The surface this binder covers is a long stretch of helices on a DUF5667 domain-containing protein, where nonpolar patches lie among charged side chains, many of them arginines and lysines. The binder, a 73-residue miniprotein, lays three helices and their connecting loops across it. All the structures and changes in binding we will discuss come from calculation, not from experiment.

Here is the target: MKKVTFYLASFLIASSLLVTPRAVEAQSVDATADSEIIKTLERNCSSVRVTIKNIHTNDALTRVNVGQRYNSISTKLMARLNGRLAINKLDSSKLVNITNEFESTRLKFNSNYNDYDTAMTDLQRANCSNNVADYYQKLTVAREARNKLSEDVKILDELLVRYKEEVQAIKNSLSGGSNE

And here is the starting binder: DDDDDLSDEEYEKLLFGGPMPTDNKEIVKNAFEVMLELLEILLEKDGDLKDEIKELKKDYKKIMKTFDKQRRR

Predicted structure:
């Protein structure tokens, strides 16, 4: 009976998916990388549910710590330097632009964490003992939301590297180290 | 009670591919060092920078301490 193995694979057309029949997910016959996850949900549902709760709790602590650091980097390190450069009549426009991107991305991280928090809460309310396919779908949503957080952290780190590089360029122009 | 059960870390790797990423301590350190170097060059022209450099170092130390506190229980 479980014959529909149709996946929404590489369709970027907003096909709004007429359907993602839940029956398809009950027995994915494609040798997906996730078949091990589904077997784990079937065999170890209780342990998985405990682990999901622990991950969610730990991620909340990580989010607070990471968010506080990014906020302090922006408002206390970048803002101080940008202001002193302006007072000394040095061109801080590139640094200010990077600071604005950093702050915008930091706010996006906070918003994406709210989406992740919702997804993990929904997942915790589901029970893989009753319906593995439903639990797996909710796990997939949570995984995608968590990937967005990973991307936000990567962008914030890259922006900080770019900030450093522009500070280095200003430093070099003042000390006469670089003529280029 | 078998020993098939995975640790929380092993489940996290299976379910999410690993732990939630955090900001990179070395990137923060390297950026701060260059910022401090630039401010020290400017110090000769801007006497008010002494207090700013002091406060910047204080804020930096607070930031770096939060990397270490994540292992505290």
């Amino acid at each position: 009976m479980k014959k529909v193995t149709f996946y929404l694979a590489s369709f970027l057309i907003a096909s709004s998916l007429l359907v993602t029949p839940r029956a398809v997910e009950a027995q994915s016959v494609d040798a997906t990388a996730d078949s091990e996850i589904i077997k784990t949900l079937e065999r170890n549902c209780s342990s998985v549910r405990v682990t999901i709760k622990n991950i969610h709790t730990n991620d909340a602590l990580t989010r607070v710590n990471v968010g506080q650091r990014y906020n302090s980097i922006s408002t206390k390190l970048m803002a101080r330097l940008n202001g002193r450069l302006a007072i000394n009549k040095l061109d801080s426009s590139k640094l200010v632009n990077i600071t604005n991107e950093f702050e915008s991305t930091r706010l996006k991280f906070n918003s994406n964490y709210n989406d992740y928090d919702t997804a993990m809460t929904d997942l915790q309310r589901a029970n893989c003992s009753n319906n593995v396919a439903d639990y797996y779908q909710k796990l997939t949503v949570a995984r995608e939301a968590r990937n967005k957080l990973s991307e936000d952290v990567k962008i914030l780190d890259e922006l900080l590297v770019r900030y450093k590089e522009e500070v280095q360029a200003i430093k070099n122009s003042l000390s006469g180290g670089s003529n280029e | 009670d078998d020993d098939d059960d995975l640790s929380d870390e092993e489940y996290e790797k299976l379910l999410f591919g690993g732990p939630m990423p955090t900001d990179n301590k070395e990137i923060v350190k390297n950026a701060f060092e260059v910022m401090l170097e630039l401010l020290e060059i400017l110090l000769e022209k801007d006497g008010d920078l002494k207090d700013e450099i002091k406060e910047l170092k204080k804020d930096y130390k607070k930031i770096m301490k939060t990397f270490d506190k994540q292992r505290r229980r």

## Position 20

We begin with Met20Phe, and predicted binding is stronger than for the starting design. In the loop after the binder's first helix, methionine rests against the target's Asp59, Thr62, Tyr116, Arg146 and Leu149. Phenylalanine keeps those neighbors and also reaches Arg63 and Tyr113. A broad, rigid ring probably fills this site, lined with tyrosines and arginine stems, more fully than a thin, flexible chain. This design becomes the running best.

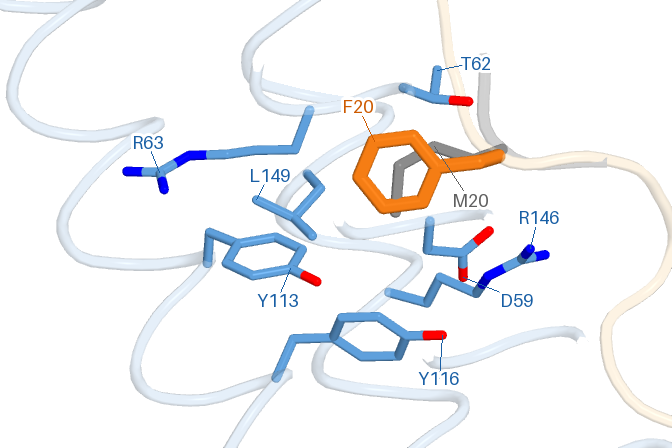
Met20Phe among the target's Asp59, Thr62, Arg63, Tyr113, Tyr116, Arg146 and Leu149, with the old side chain gray, the new one orange and target residues blue. Each close-up shows one of several predicted models, with close polar atoms joined by dashes; the discussion ignores those that don't recur across predictions.

## Position 56

Next comes Leu56Phe, in the binder's third helix, and it is predicted to be neutral. Either side chain lies against the target's Leu77 and Arg80, so the ring finds no new partner. Nearby, the binder's Glu52 loses its salt bridge to Arg80. We keep leucine.

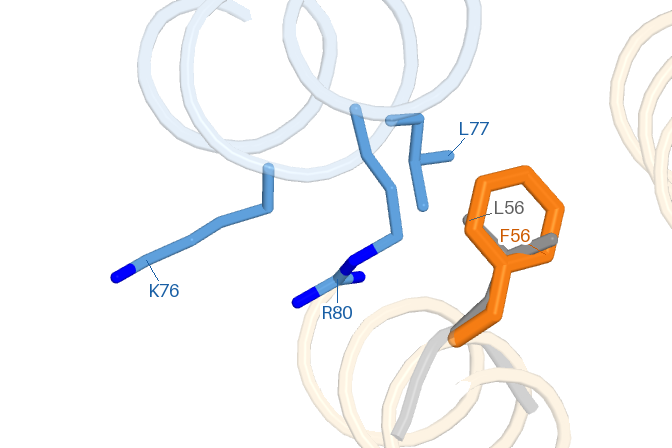
Leu56Phe beside the target's Lys76, Leu77 and Arg80.

## Position 31

Ala31Leu, in the second helix, ranks about level with the running best. Alanine touches the target's Leu160 and Lys164, whereas leucine touches Tyr163 and Lys164. There seems to be room for a larger side chain, but this one merely trades partners and is not retained.

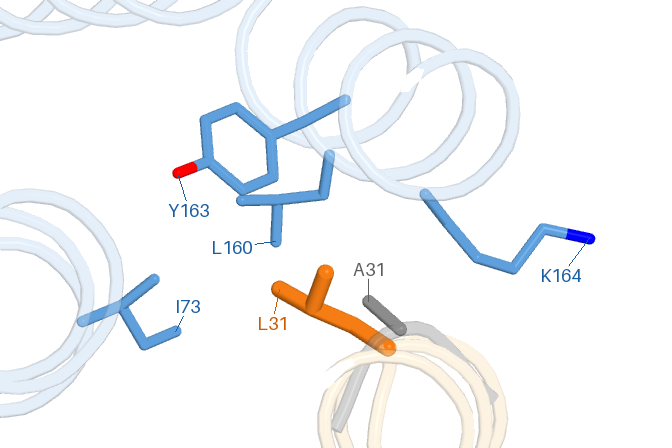
Ala31Leu with the target's Ile73, Leu160, Tyr163 and Lys164.

## Position 46

Asp46Ser is disfavored by the calculation. From the loop between the binder's second and third helices, aspartate forms a salt bridge with the target's Arg84, and both hydrogen-bonds to and leans on Asn88. Serine preserves only the hydrogen bond. Losing the charge pair and the snug fit plausibly contributes to the setback, and aspartate stays.

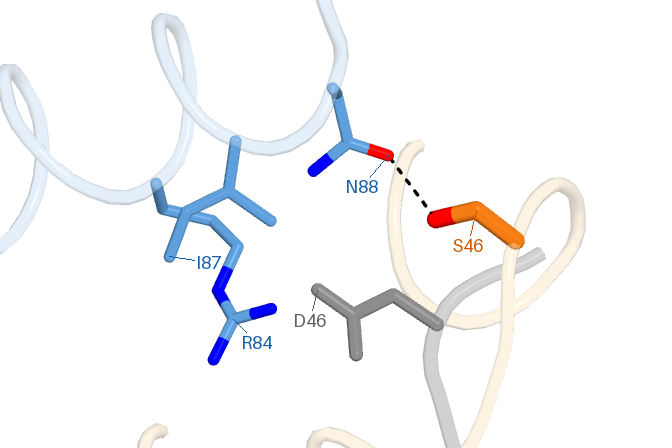
Asp46Ser near the target's Arg84, Ile87 and Asn88.

## Position 60

With Tyr60Phe, predicted binding is essentially unchanged. This third-helix tyrosine only grazes the target's Leu77, and phenylalanine makes no lasting contact at all. The hydroxyl apparently does little for the interface, and the running best stands.

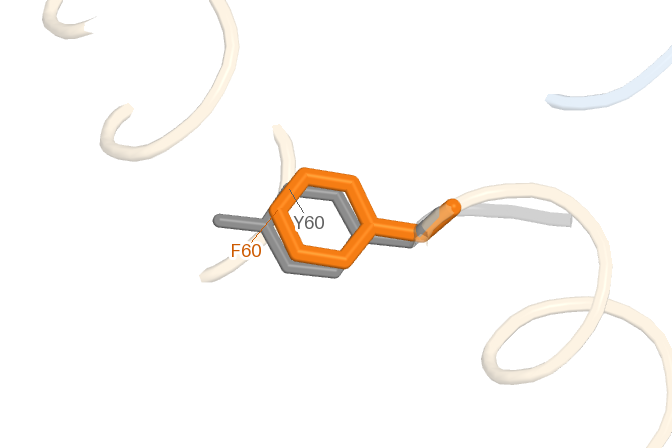
Tyr60Phe, with no target residue near enough to be drawn.

## Back to position 46

Asp46Glu is predicted to diminish binding. Yet glutamate reproduces aspartate's salt bridge to the target's Arg84 and its contacts with Asn88, so these interactions do not explain the result. Taken with serine, it suggests that charge alone is not enough and that aspartate's particular length may suit this loop. We stay with aspartate.

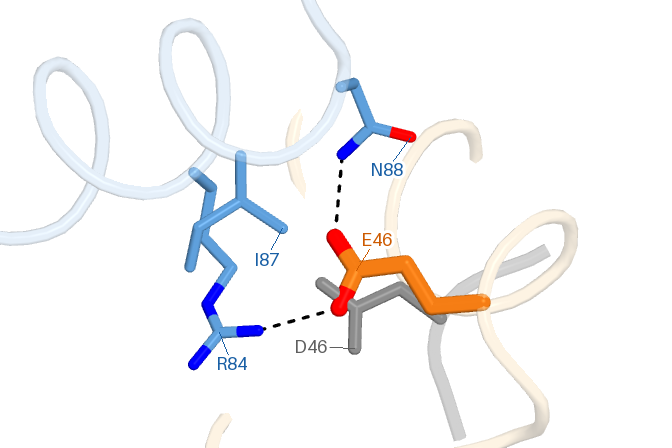
Asp46Glu near the target's Arg84, Ile87 and Asn88.

## Position 16

Phe16Asn ranks worse than the running best. In the binder's first helix, phenylalanine nestles among the target's Ile52, Ile55, Met120, Leu139, Ala142, Arg143 and Arg146. Asparagine holds on to just Ile55 and Arg146, and the binder's Asp8 also loses its hydrogen bonds to the target's Thr51 and Asn54. A small polar amide likely leaves this greasy pocket underfilled, so the ring remains.

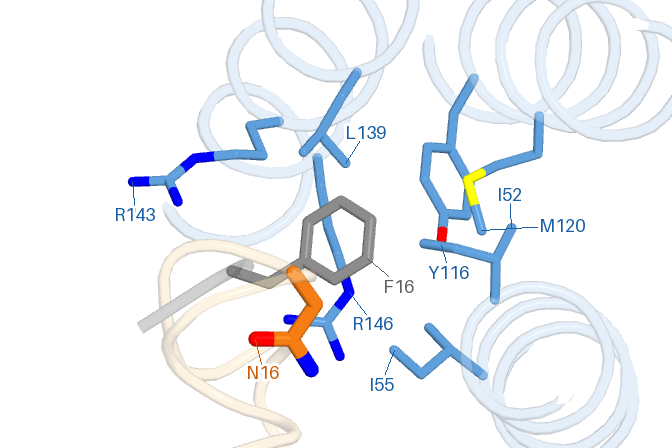
Phe16Asn amid the target's Ile52, Ile55, Tyr116, Met120, Leu139, Arg143 and Arg146.

## Position 39

For Leu39Tyr, the calculation shows no real preference. The second-helix leucine contacts the target's Leu81, and tyrosine extends to Arg80 and Arg84 as well. Meanwhile, the binder's Leu15 and Phe20 gain some partners and shed others. Touching more of the target does not automatically improve a design, and this one is set aside.

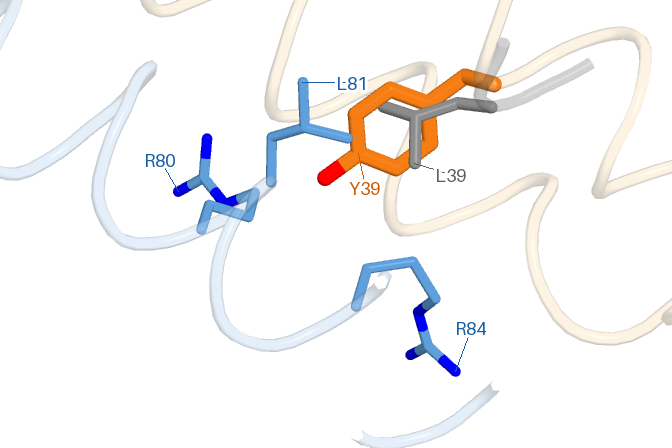
Leu39Tyr alongside the target's Arg80, Leu81 and Arg84.

## Back to position 20

Phe20Glu is predicted to be deleterious. All the ring's packing disappears, leaving glutamate just brushing the target's Arg146, and the binder's Asp23 loses its hold on the target's Arg69 and Tyr70. Despite the arginines here, the site appears to want nonpolar bulk, as methionine and phenylalanine provide; the target's Asp59 may also repel a carboxylate. Phenylalanine is kept.

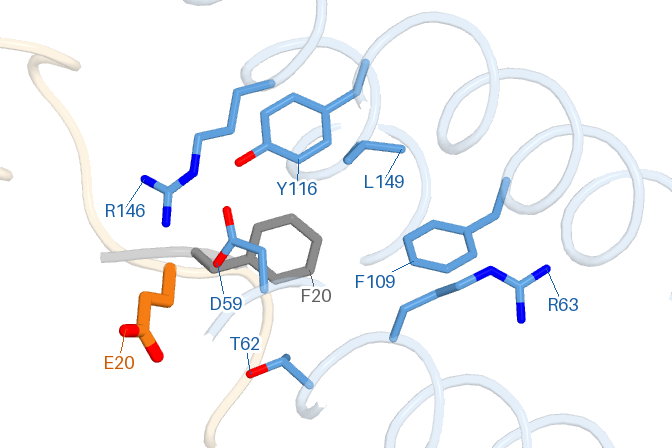
Phe20Glu with the target's Asp59, Thr62, Arg63, Phe109, Tyr116, Arg146 and Leu149.

## Positions 27, 42, 56 and 59

For Ile27Gly + Leu42Ser + Leu56Glu + Asp59Glu, predicted binding is weaker. In the second helix, glycine gives up isoleucine's packing against the target's Asp157, Leu160 and Val161, and serine loses leucine's contact with Leu90. In the third, the binder's Glu56 adds a salt bridge to the target's Arg80, while residue 59 switches its bridge from Arg80 to Lys76 and hydrogen-bonds to Ser72. The new polar contacts may not repay the lost packing, and glycine tends to destabilize helices, but we cannot single out a cause. None of these substitutions goes forward.

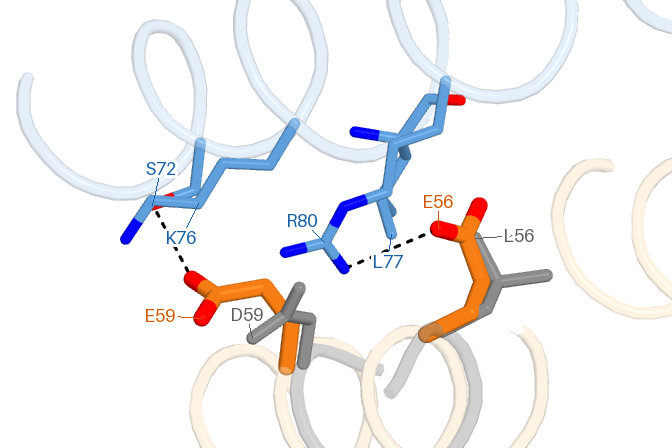
Leu56Glu and Asp59Glu facing the target's Ser72, Lys76, Leu77 and Arg80.

## Positions 4, 20, 34 and 46

The calculation disfavors Asp4Thr + Phe20His + Val34Ser + Asp46Tyr. Near the binder's N-terminus, threonine drops aspartate's hydrogen bond to the target's Asn44. Histidine, smaller and more polar than phenylalanine, keeps only the target's Asp59 and Thr62. Serine in the second helix loses valine's packing on Lys164 but hydrogen-bonds to Gln168, and tyrosine forfeits the Arg84 salt bridge and the Asn88 hydrogen bond. The losses at 20 and 46 echo earlier designs, though their shares cannot be separated. The running best is unchanged.

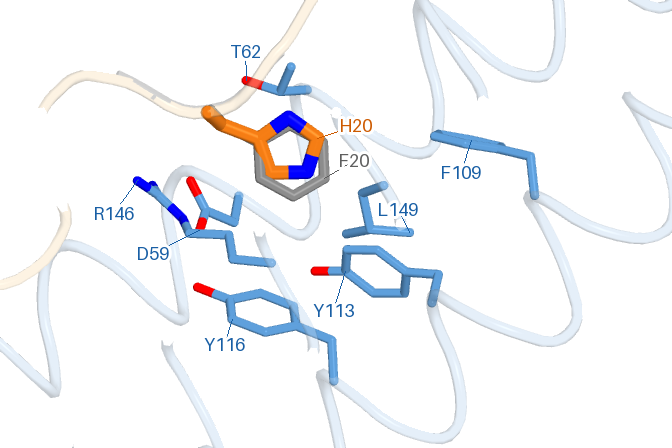
Phe20His with the target's Asp59, Thr62, Phe109, Tyr113, Tyr116, Arg146 and Leu149.

## Positions 27, 31, 38 and 52

Ile27Val + Ala31Met + Leu38Ala + Glu52Asp is predicted to boost binding. Along the second helix, valine retains the target's Leu160 and Val161 but releases Asp157, and methionine adds Tyr163 to alanine's Leu160 and Lys164. Alanine at 38 gives up leucine's packing on the target's Leu85, Val167 and Ile170, keeping only Lys171. In the third helix, glutamate rested on the target's Arg80 and Arg84 but paired its charge only with Arg80; aspartate forms salt bridges with both.

Shifting bulk along the helix may seat it better, and the added charge pair may help, but no substitution can claim the credit alone. All four enter the new running best.

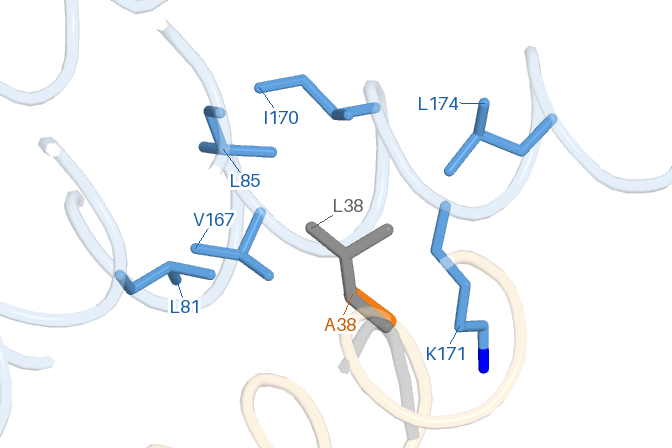
Leu38Ala opposite the target's Leu81, Leu85, Val167, Ile170, Lys171 and Leu174.

## Position 24

Asn24Ser makes no appreciable difference to predicted binding. This loop residue hydrogen-bonds to the target's Asp157 through its backbone, which serine does too. That probably explains the tolerance, and asparagine stays in place.

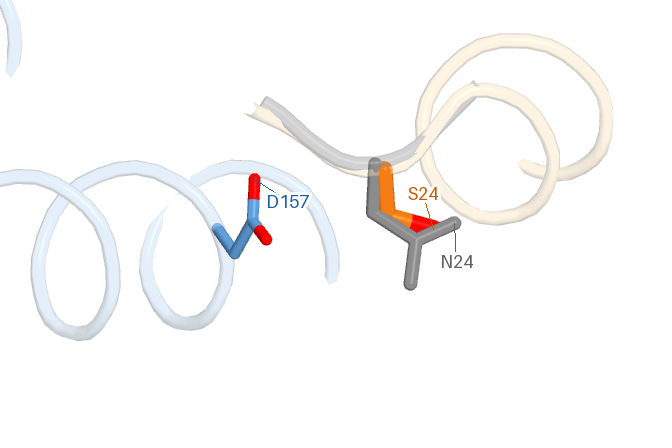
Asn24Ser next to the target's Asp157.

## Position 70

Gln70Glu is predicted to be neutral. In the binder's C-terminal tail, glutamine has no persistent partner, and glutamate only skims the target's Thr62, Asn65 and Arg69. No salt bridge forms, so the added charge seems to go unused, and we keep glutamine.

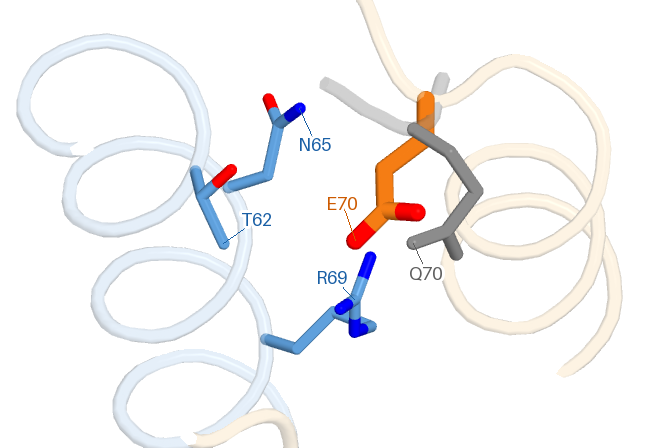
Gln70Glu near the target's Thr62, Asn65 and Arg69.

## Position 15

Leu15Phe ranks much the same as the running best. The first-helix leucine sits against the target's Ile52 and Leu139, with a backbone hydrogen bond to Arg143. Phenylalanine preserves all this and adds Ile37 and Val48. The contacts do not reveal why that brings no gain, and leucine is retained.

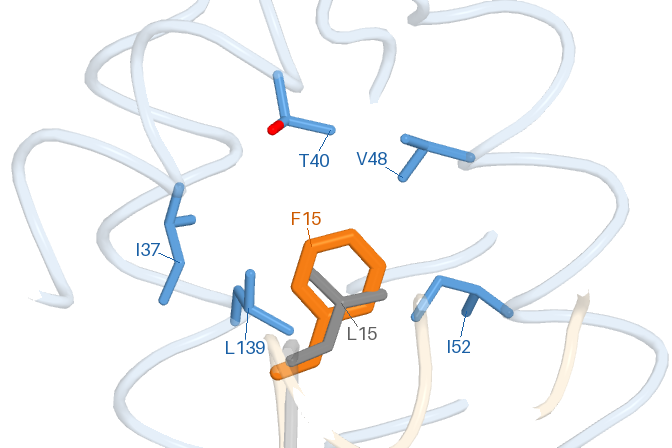
Leu15Phe among the target's Ile37, Thr40, Val48, Ile52 and Leu139.

## What this target wants

The best design overall carries Met20Phe + Ile27Val + Ala31Met + Leu38Ala + Glu52Asp. It ranks better than the start, and its interface is predicted with confidence.

Its sequence is: DDDDDLSDEEYEKLLFGGPFPTDNKEVVKNMFEVMLEALEILLEKDGDLKDDIKELKKDYKKIMKTFDKQRRR

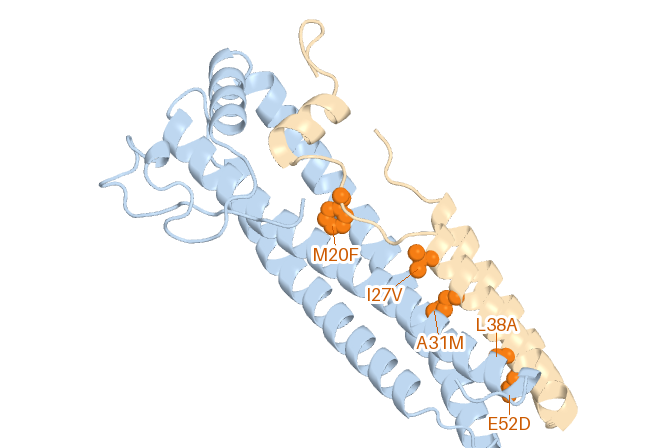
The final complex, with the target pale blue, the binder pale orange and the side chains that differ from the start as orange spheres.

Above all, the predictions favor large nonpolar side chains at binder positions 16 and 20, with phenylalanine the best tried at each. One fills the target's pocket around Ile52, Met120 and Leu139, and the other lies against Tyr113, Tyr116 and Leu149. At binder position 46, facing the target's Arg84 and Asn88, they prefer aspartate even to glutamate.

The binder's Val27, Met31, Ala38 and Asp52 are favored as a set, combining nonpolar packing along the target's helix from Leu160 to Lys171 with an acid that engages Arg80 and Arg84. Extra bulk at binder positions 15, 39 and 56 is tolerated without predicted gain, as are conservative substitutions at 24, 60 and 70. What the calculations advise against is putting a small polar residue at 16, putting an acid at 20, replacing Asp46, or stripping several nonpolar contacts at once in exchange for polar ones.